Designing a minibinder for a Sphingomonas SnoaL-like protein

A tryptophan on a beta strand is the landmark of this site on the target, a SnoaL-like domain-containing protein from Sphingomonas. The site also takes in nonpolar strand residues, two aspartates and a loop bearing two arginines. All structures and binding effects here are computed, and none comes from an experiment.

Target sequence: MTASTTEGSRAFIAEAFAKWARGEGDVFSLLADDVVWHITGNDPAVSRTHRSRQALLDAAAVPLRERLAAPLKPEVKHIWADGDDVIVQWDGTAPFPDGTQYRNTYLWILTVCGSRIVEVTAFLDIPTFKAALARPRP

Starting binder, 70 residues: QDISNMTNKEALAGFKKNFPILIGLNEQVYAIFDAGKDKEKAGKARIAELEAQMKPIREEIDKYLAVLLN

A model of the two together, with the target as the first chain:
């Protein structure tokens, strides 16, 4: 039996989201270098599997961040765990430069190994995400 | 599978069993798109075959997601 338990996994992720919400880093810094990240849905332009932290950052997190006037702020709605797996339902908000808001609803299923996230399955509103990416880059 | 009494733990286990299979099939569909062959007769036929295999798996996964999102 490992030291990592259901409560340990839940608490690790809950604290990561709390720190992210306070502007003290983000959850992406906890990804393993070789994380497997599934963006779900049926859109071949975005609904892909990325097999490294850098691939995910380049495909999704960085392009979104470049369109926002401030970092995405998470609000956790529900979190529970089973062993190394953690399920987080959360809302993300951030302003665009024109003062309107990016808003999305997420469900992430994360697998924790040690102090790293090794797999994520991410559900989100794909049309909302794509609309944000279609905005001009600064 | 009947989800009326399914726990979150059971739904997560079902999801983790089925989702890699779905992803493997979907990656084959996307490879046809990436090769630019999705509008050719052979490519369309292969996509249809893969999607037919994915349908029952997606239906199973949707049951688990309904529990997990509750």
């Amino acid at each position: 039996m490992t030291a990592s338990t259901t409560e340990g996994s839940r608490a690790f992720i809950a604290e990561a989201f709390a720190k992210w919400a306070r502007g003290e880093g983000d959850v992406f810094s906890l990804l393993a270098d070789d994380v497997v990240w599934h963006i779900t849905g049926n859109d071949p332009a975005v609904s892909r599997t990325h097999r490294s932290r850098q691939a995910l950052l380049d495909a999704a997190a960085v392009p979104l961040r470049e369109r926002l006037a401030a970092p995405l702020k998470p609000e956790v709605k529900h979190i529970w765990a089973d062993g190394d797996d953690v399920i987080v339902q959360w809302d993300g908000t951030a302003p665009f430069p024109d003062g309107t808001q990016y808003r999305n609803t997420y469900l992430w299923i994360l697998t924790v190994c040690g102090s790293r996230i090794v797999e994520v399955t991410a559900f989100l509103d794909i049309p909302t995400f794509k609309a944000a990416l279609a905005r001009p880059r600064p | 599978q009947d989800i009326s009494n399914m726990t979150n733990k059971e739904a997560l286990a079902g999801f983790k069993k089925n989702f890699p299979i779905l992803i493997g099939l979907n990656e084959q569909v996307y490879a046809i798109f990436d090769a630019g062959k999705d509008k050719e007769k052979a490519g369309k036929a292969r996509i249809a075959e893969l999607e037919a295999q994915m349908k029952p798996i997606r239906e199973e996964i949707d049951k688990y997601l309904a529990v997990l999102l509750n």

The binder meets the target with two helices. The first supplies most of the contacts, including every salt bridge, while the second adds leucines at positions 65, 68 and 69. Each mutant carries two swaps in the binder and is compared with the working design, the best one so far.

1. What is the expected binding outcome of Lys9 to Glu with Glu27 to Lys? Probably much diminished binding. Lys9 forms a salt bridge with target Asp82, and Glu27 with target Arg51. The mutant cannot be placed with confidence, plausibly because both attractions become repulsions between like charges. The starting design stays.

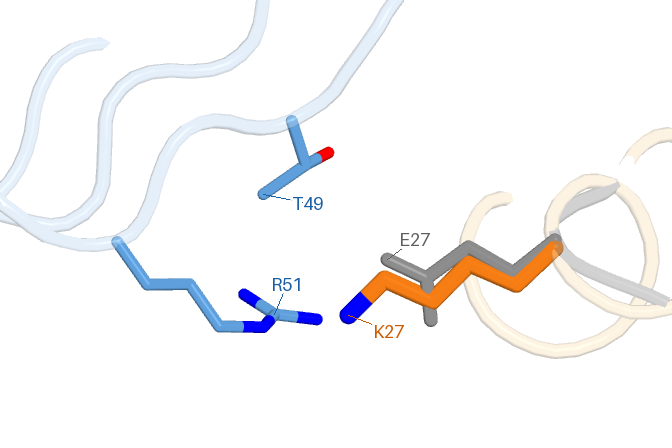
Glu27 to Lys near target Thr49 and Arg51, with the mutant laid onto the earlier pose; close-ups show the old side chain in gray, the new in orange and target residues in blue. In every panel, a dashed line is a polar contact in that particular model; the text goes by what most predictions agree on, which may be fewer bonds.

2. Before we order Lys16 to Arg with Glu27 to Asp, do they hurt binding? Yes, predicted binding suffers. Arg16 keeps the salt bridge to target Asp85 and adds a hydrogen bond to target Thr111, but the shorter Asp27 only grazes target Arg51. Losing that bridge may outweigh the new bond. Neither swap is kept.

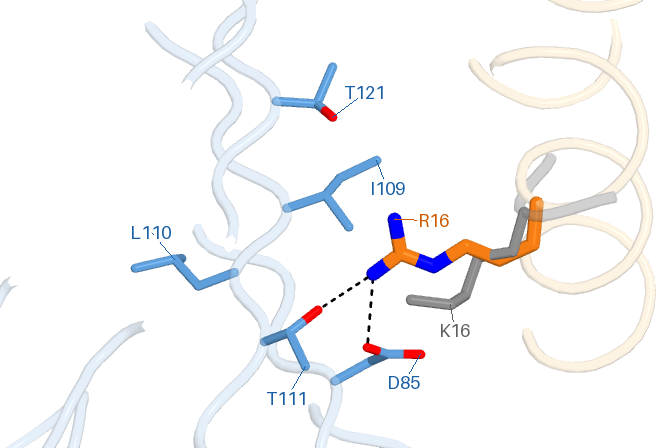
Lys16 to Arg, with target Asp85, Ile109, Leu110, Thr111 and Thr121.

3. Might Phe19 to Gly with Glu27 to Ala make this a weaker binder? Yes, a far weaker one is predicted. Phe19 lies against target His38, Thr40 and Thr121. Glycine removes that ring and tends to loosen helices, while alanine cannot pair with target Arg51. No reliable pose emerges, and both swaps are dropped.

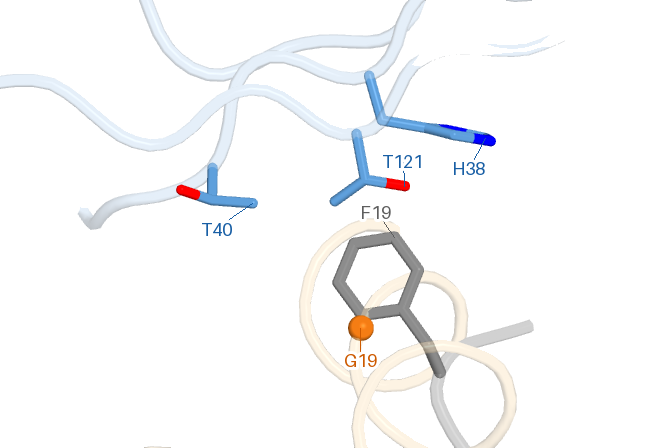
Phe19 to Gly, with target His38, Thr40 and Thr121.

4. Do Leu12 to Gln and Asp34 to Arg weaken binding? Yes, greatly, in the model. Leu12 nestles against target Trp80, Asp85 and Ile87, and Asp34 pairs with target Arg48. The mutant's placement is uncertain, but a polar amide in a largely greasy spot and an arginine facing another arginine could each be costly. The working design stands.

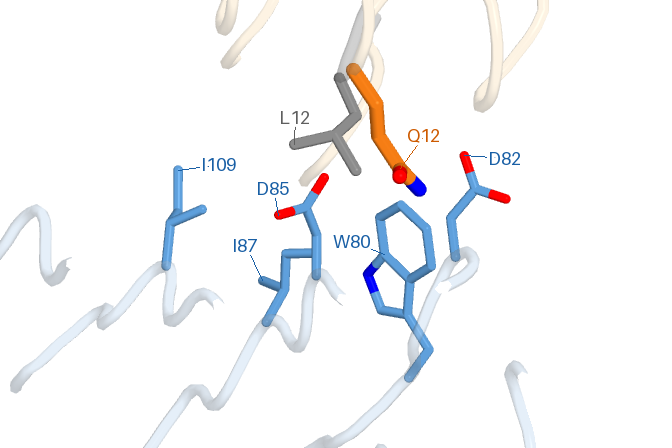
Leu12 to Gln on the earlier pose, with target Trp80, Asp82, Asp85, Ile87 and Ile109.

5. What should we expect from Phe19 to Trp with Leu68 to Phe? Probably much improved binding. Trp19 meets the same target His38, Thr40 and Thr121 with a broader ring. Where Leu68 touches target Trp80, Phe68 reaches target Ile87, Leu107 and Ile109, and binder Lys9 gains contact with Trp80. Burying more nonpolar surface is the likely benefit, though each swap's share is unknown. This becomes the working design.

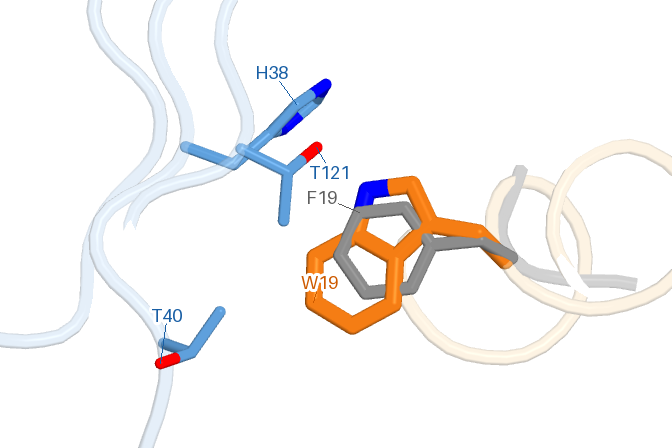
Phe19 to Trp, with target His38, Thr40 and Thr121.

6. Would ordering Leu12 to Phe with Leu69 to Phe cost us binding? Yes, predicted binding suffers badly. Phe12 adds target Asp82, Ile87 and Ile109 to its neighbors, and Phe69 keeps target Gln89 and Leu107. Despite some gains elsewhere, binder Lys9, Phe15 and Phe68 lose their packing against target Asp82, Thr121 and Leu107, respectively. The extra bulk may displace well-seated side chains. Both leucines stay.

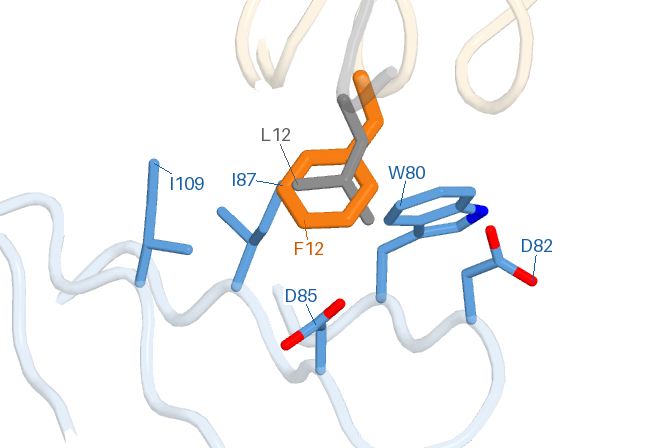
Leu12 to Phe, with target Trp80, Asp82, Asp85, Ile87 and Ile109.

7. Might Leu65 to Gln with Leu69 to Met give a weaker binder? Not weaker, just about equivalent, by prediction. Gln65 still rests on target Phe123, Met69 still meets target Gln89 and Leu107, and binder Ile61 now touches Phe123 too. These positions seem to tolerate flexible side chains of similar size. The working design is unchanged.

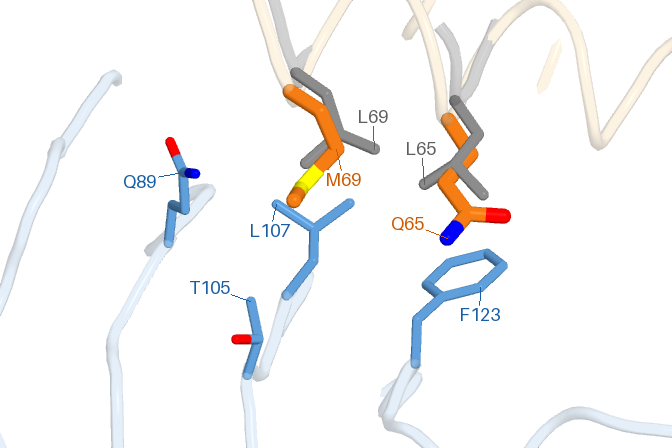
Leu69 to Met and Leu65 to Gln, with target Gln89, Thr105, Leu107 and Phe123.

8. Do Asp34 to Asn and Leu65 to Phe weaken binding? Yes, the computed loss is large. Neutral Asn34 gives up the salt bridge to target Arg48. Phe65 stays on target Phe123, but binder Phe15 loses that contact, which suggests crowding. Binder Lys9 and Tyr30 also lose packing, while binder Arg58 gains some with target Asn42. Neither swap is kept.

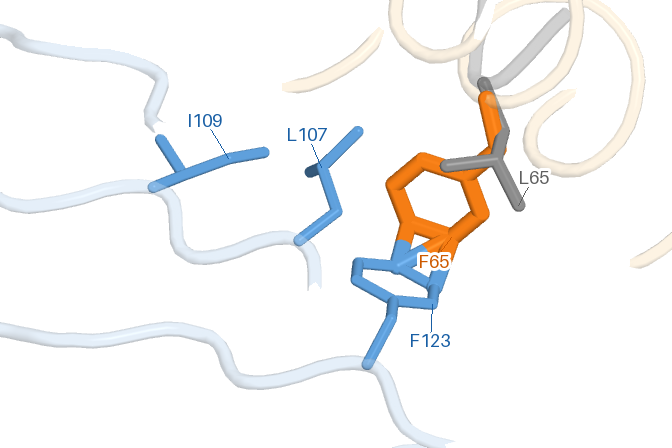
Leu65 to Phe, with target Leu107, Ile109 and Phe123.

9. What is the expected outcome of Lys9 to Arg with Lys16 to Ser? Probably much diminished binding. The lysines pair with target Asp82 and Asp85, and Lys16 here also hydrogen-bonds to target Thr111. Arginine preserves the charge, whereas serine is short and neutral, making it the likelier culprit. With no dependable pose, that remains a guess. The lysines stay.

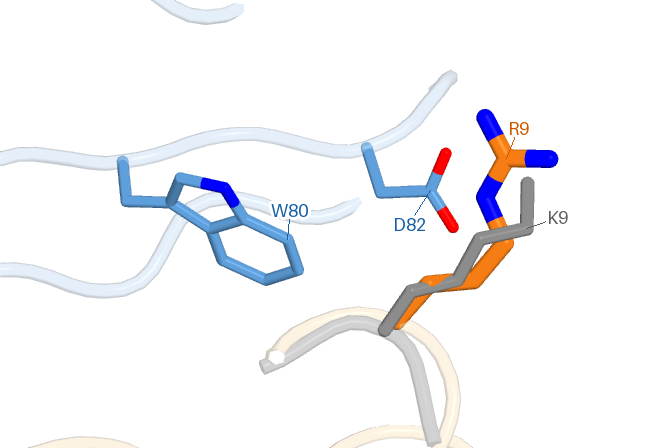
Lys9 to Arg on the earlier pose, with target Trp80 and Asp82.

10. Before Ile23 to Val and Leu65 to Val go on the order sheet, do they hurt binding? No, they are predicted to help. The smaller side chains keep the same partners, target His38 for position 23 and target Phe123 for position 65. The helices may settle more comfortably, but the contacts alone do not explain the gain. Both valines join the working design.

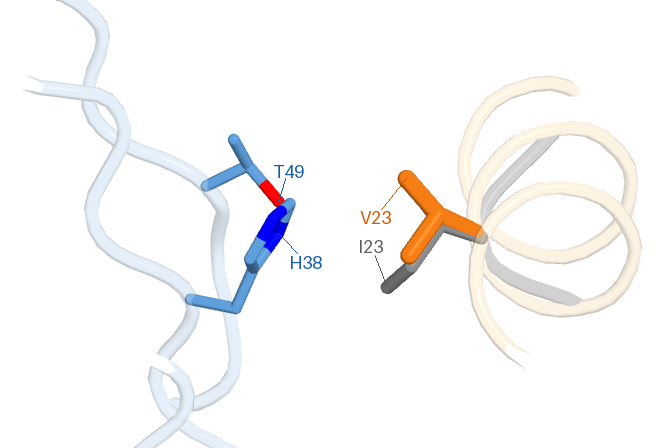
Ile23 to Val, with target His38 and Thr49.

11. Could Leu12 to Ile with Val23 to Thr make this a weaker binder? Yes, far weaker in the model. Ile12 keeps target Asp85 and picks up target Ile87 but leaves target Trp80, while the more polar Thr23 hardly reaches target His38. Both aromatic target residues thus lose a nonpolar partner, a plausible cause. The swaps are discarded.

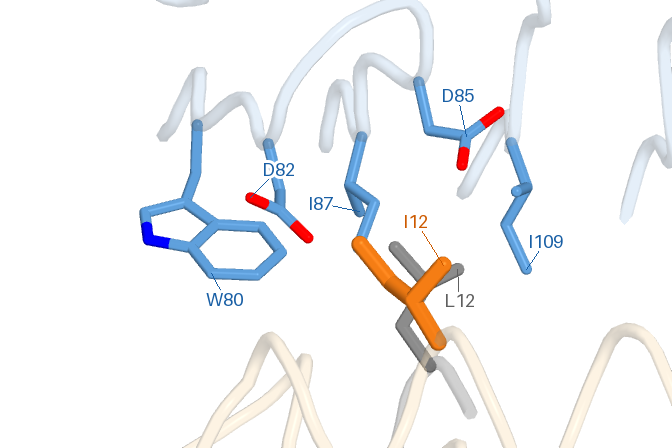
Leu12 to Ile, with target Trp80, Asp82, Asp85, Ile87 and Ile109.

12. Do Phe15 to Asn and Glu27 to Asp weaken binding? Yes, a steep fall is predicted. Phe15 covers target Ile109, Thr121 and Phe123, whereas small, polar Asn15 only brushes Ile109 and Phe123. Binder Lys16 and Trp19 lose hydrogen bonds to target Thr111 and Thr121. Asp27 keeps the bridge to target Arg51 this time, so suspicion falls mainly on the missing ring. The working design stands.

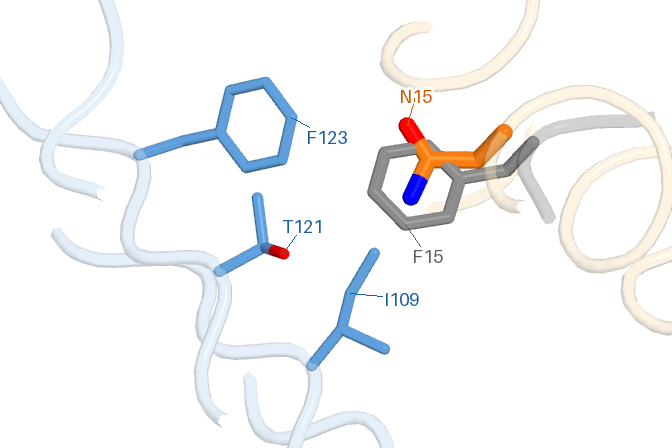
Phe15 to Asn, with target Ile109, Thr121 and Phe123.

13. What should we expect from Phe15 to Trp with Ile61 to Val? Probably diminished binding. Trp15 has the same three target partners as phenylalanine, but the shorter Val61 lets go of target Phe123, and binder Lys16 loses its hydrogen bond to target Thr111. Either an oversized ring or the lost packing could be responsible. Neither swap is kept.

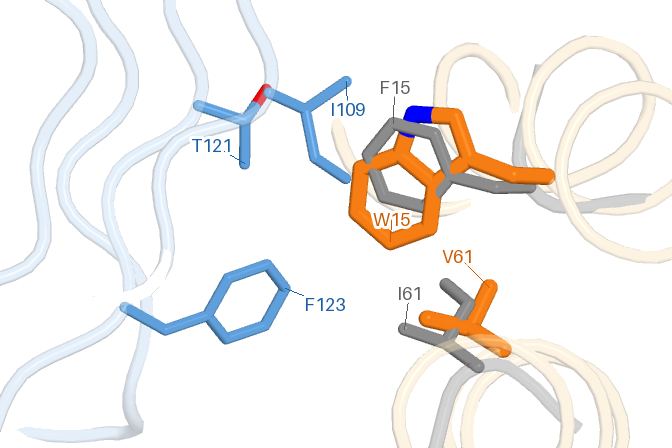
Phe15 to Trp and Ile61 to Val, with target Ile109, Thr121 and Phe123.

14. Would ordering Asn8 to Lys with Asn26 to Gln cost us binding? No, predicted binding improves. Lys8 keeps the contact with target Trp80, offering its ring a longer chain and a positive charge. Asn26 merely skims target Ser47, but the longer Gln26 hydrogen-bonds to the backbone of target Gly41. Binder Arg58 also gains a hydrogen bond to target Asn42, so a firmer hold on this loop may contribute. Both swaps enter the working design.

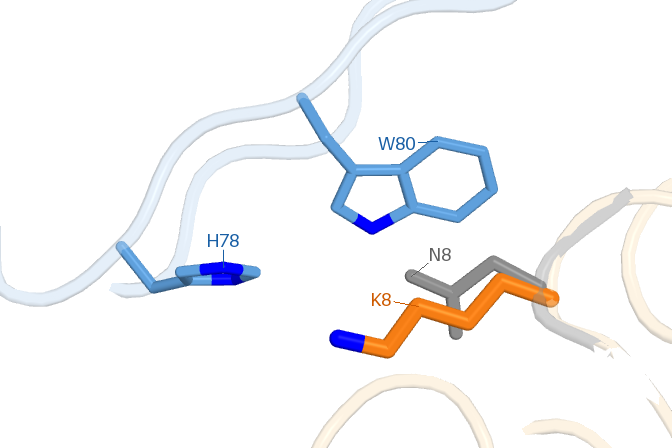
Asn8 to Lys, with target His78 and Trp80.

15. Might Leu12 to Val with Glu27 to Thr give a weaker binder? Yes, a much weaker one is expected. Leu12 now spans target Trp80, Asp82 and Asp85, but Val12 reaches only Trp80. Thr27 loses the bridge to target Arg51 and finds no lasting partner. Reduced reach and lost charge probably both matter. The swaps are dropped.

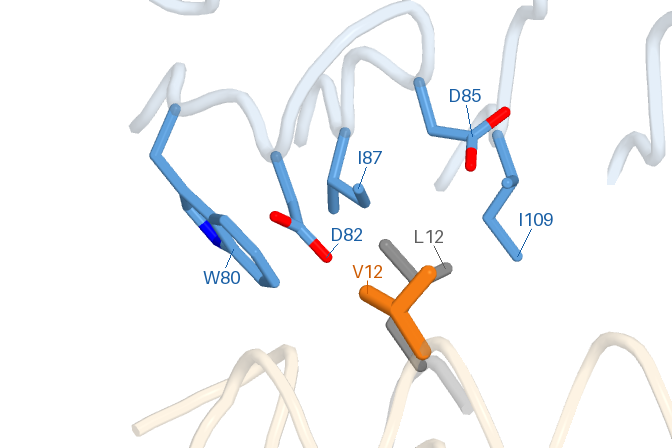
Leu12 to Val, with target Trp80, Asp82, Asp85, Ile87 and Ile109.

16. Do Ile61 to His and Phe68 to Leu weaken binding? Yes, according to the prediction. His61 has little of isoleucine's contact with target Phe123. Phe68 spans target Trp80, Ile87, Leu107 and Ile109, while Leu68 retains only Trp80. Binder Leu12 and Leu69 each lose a contact too. Thinner cover over the nonpolar strands is the likely cause, and the working design stays.

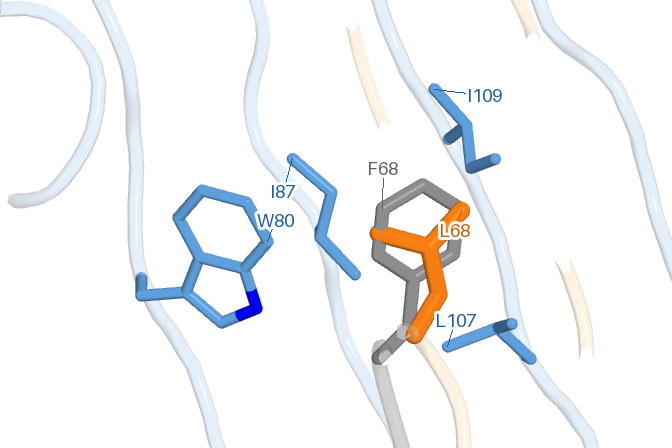
Phe68 to Leu, with target Trp80, Ile87, Leu107 and Ile109.

The best design overall is mutant 14, which carries Asn8 to Lys, Phe19 to Trp, Ile23 to Val, Asn26 to Gln, Leu65 to Val and Leu68 to Phe. Its interface is modelled with confidence, and its predicted binding is far better than the starting binder's.

Final sequence: QDISNMTKKEALAGFKKNWPILVGLQEQVYAIFDAGKDKEKAGKARIAELEAQMKPIREEIDKYVAVFLN

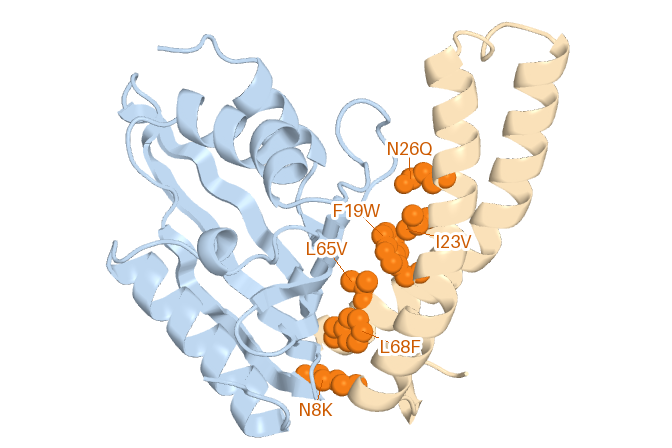
The final complex, with the target in pale blue, the binder in pale orange and side chains that differ from the start as orange spheres.

What does this target want? Because the swaps come in pairs, single-position preferences are inferences. The predictions favor a fitted nonpolar core: binder Leu12 against target Trp80, Phe15 over target Ile109 and Phe123, Trp19 beside target His38, and Phe68 across target Ile87, Leu107 and Ile109. Around it they favor valine at binder positions 23 and 65, isoleucine at 61, and leucine or methionine at 69.

They also favor complementary charges, with binder Lys9 and Lys16 facing target Asp82 and Asp85, and binder Glu27 and Asp34 facing target Arg51 and Arg48. Binder Lys8 beside target Trp80, and Gln26 and Arg58 bonding to the target loop, round out the interface.

The predictions argue against reversing or removing those charges, shrinking the aromatic anchors, or replacing Leu12, even with isoleucine or valine. Bulk is not a general remedy, since the mutants with larger rings at binder positions 12, 15, 65 or 69 are all predicted to bind worse.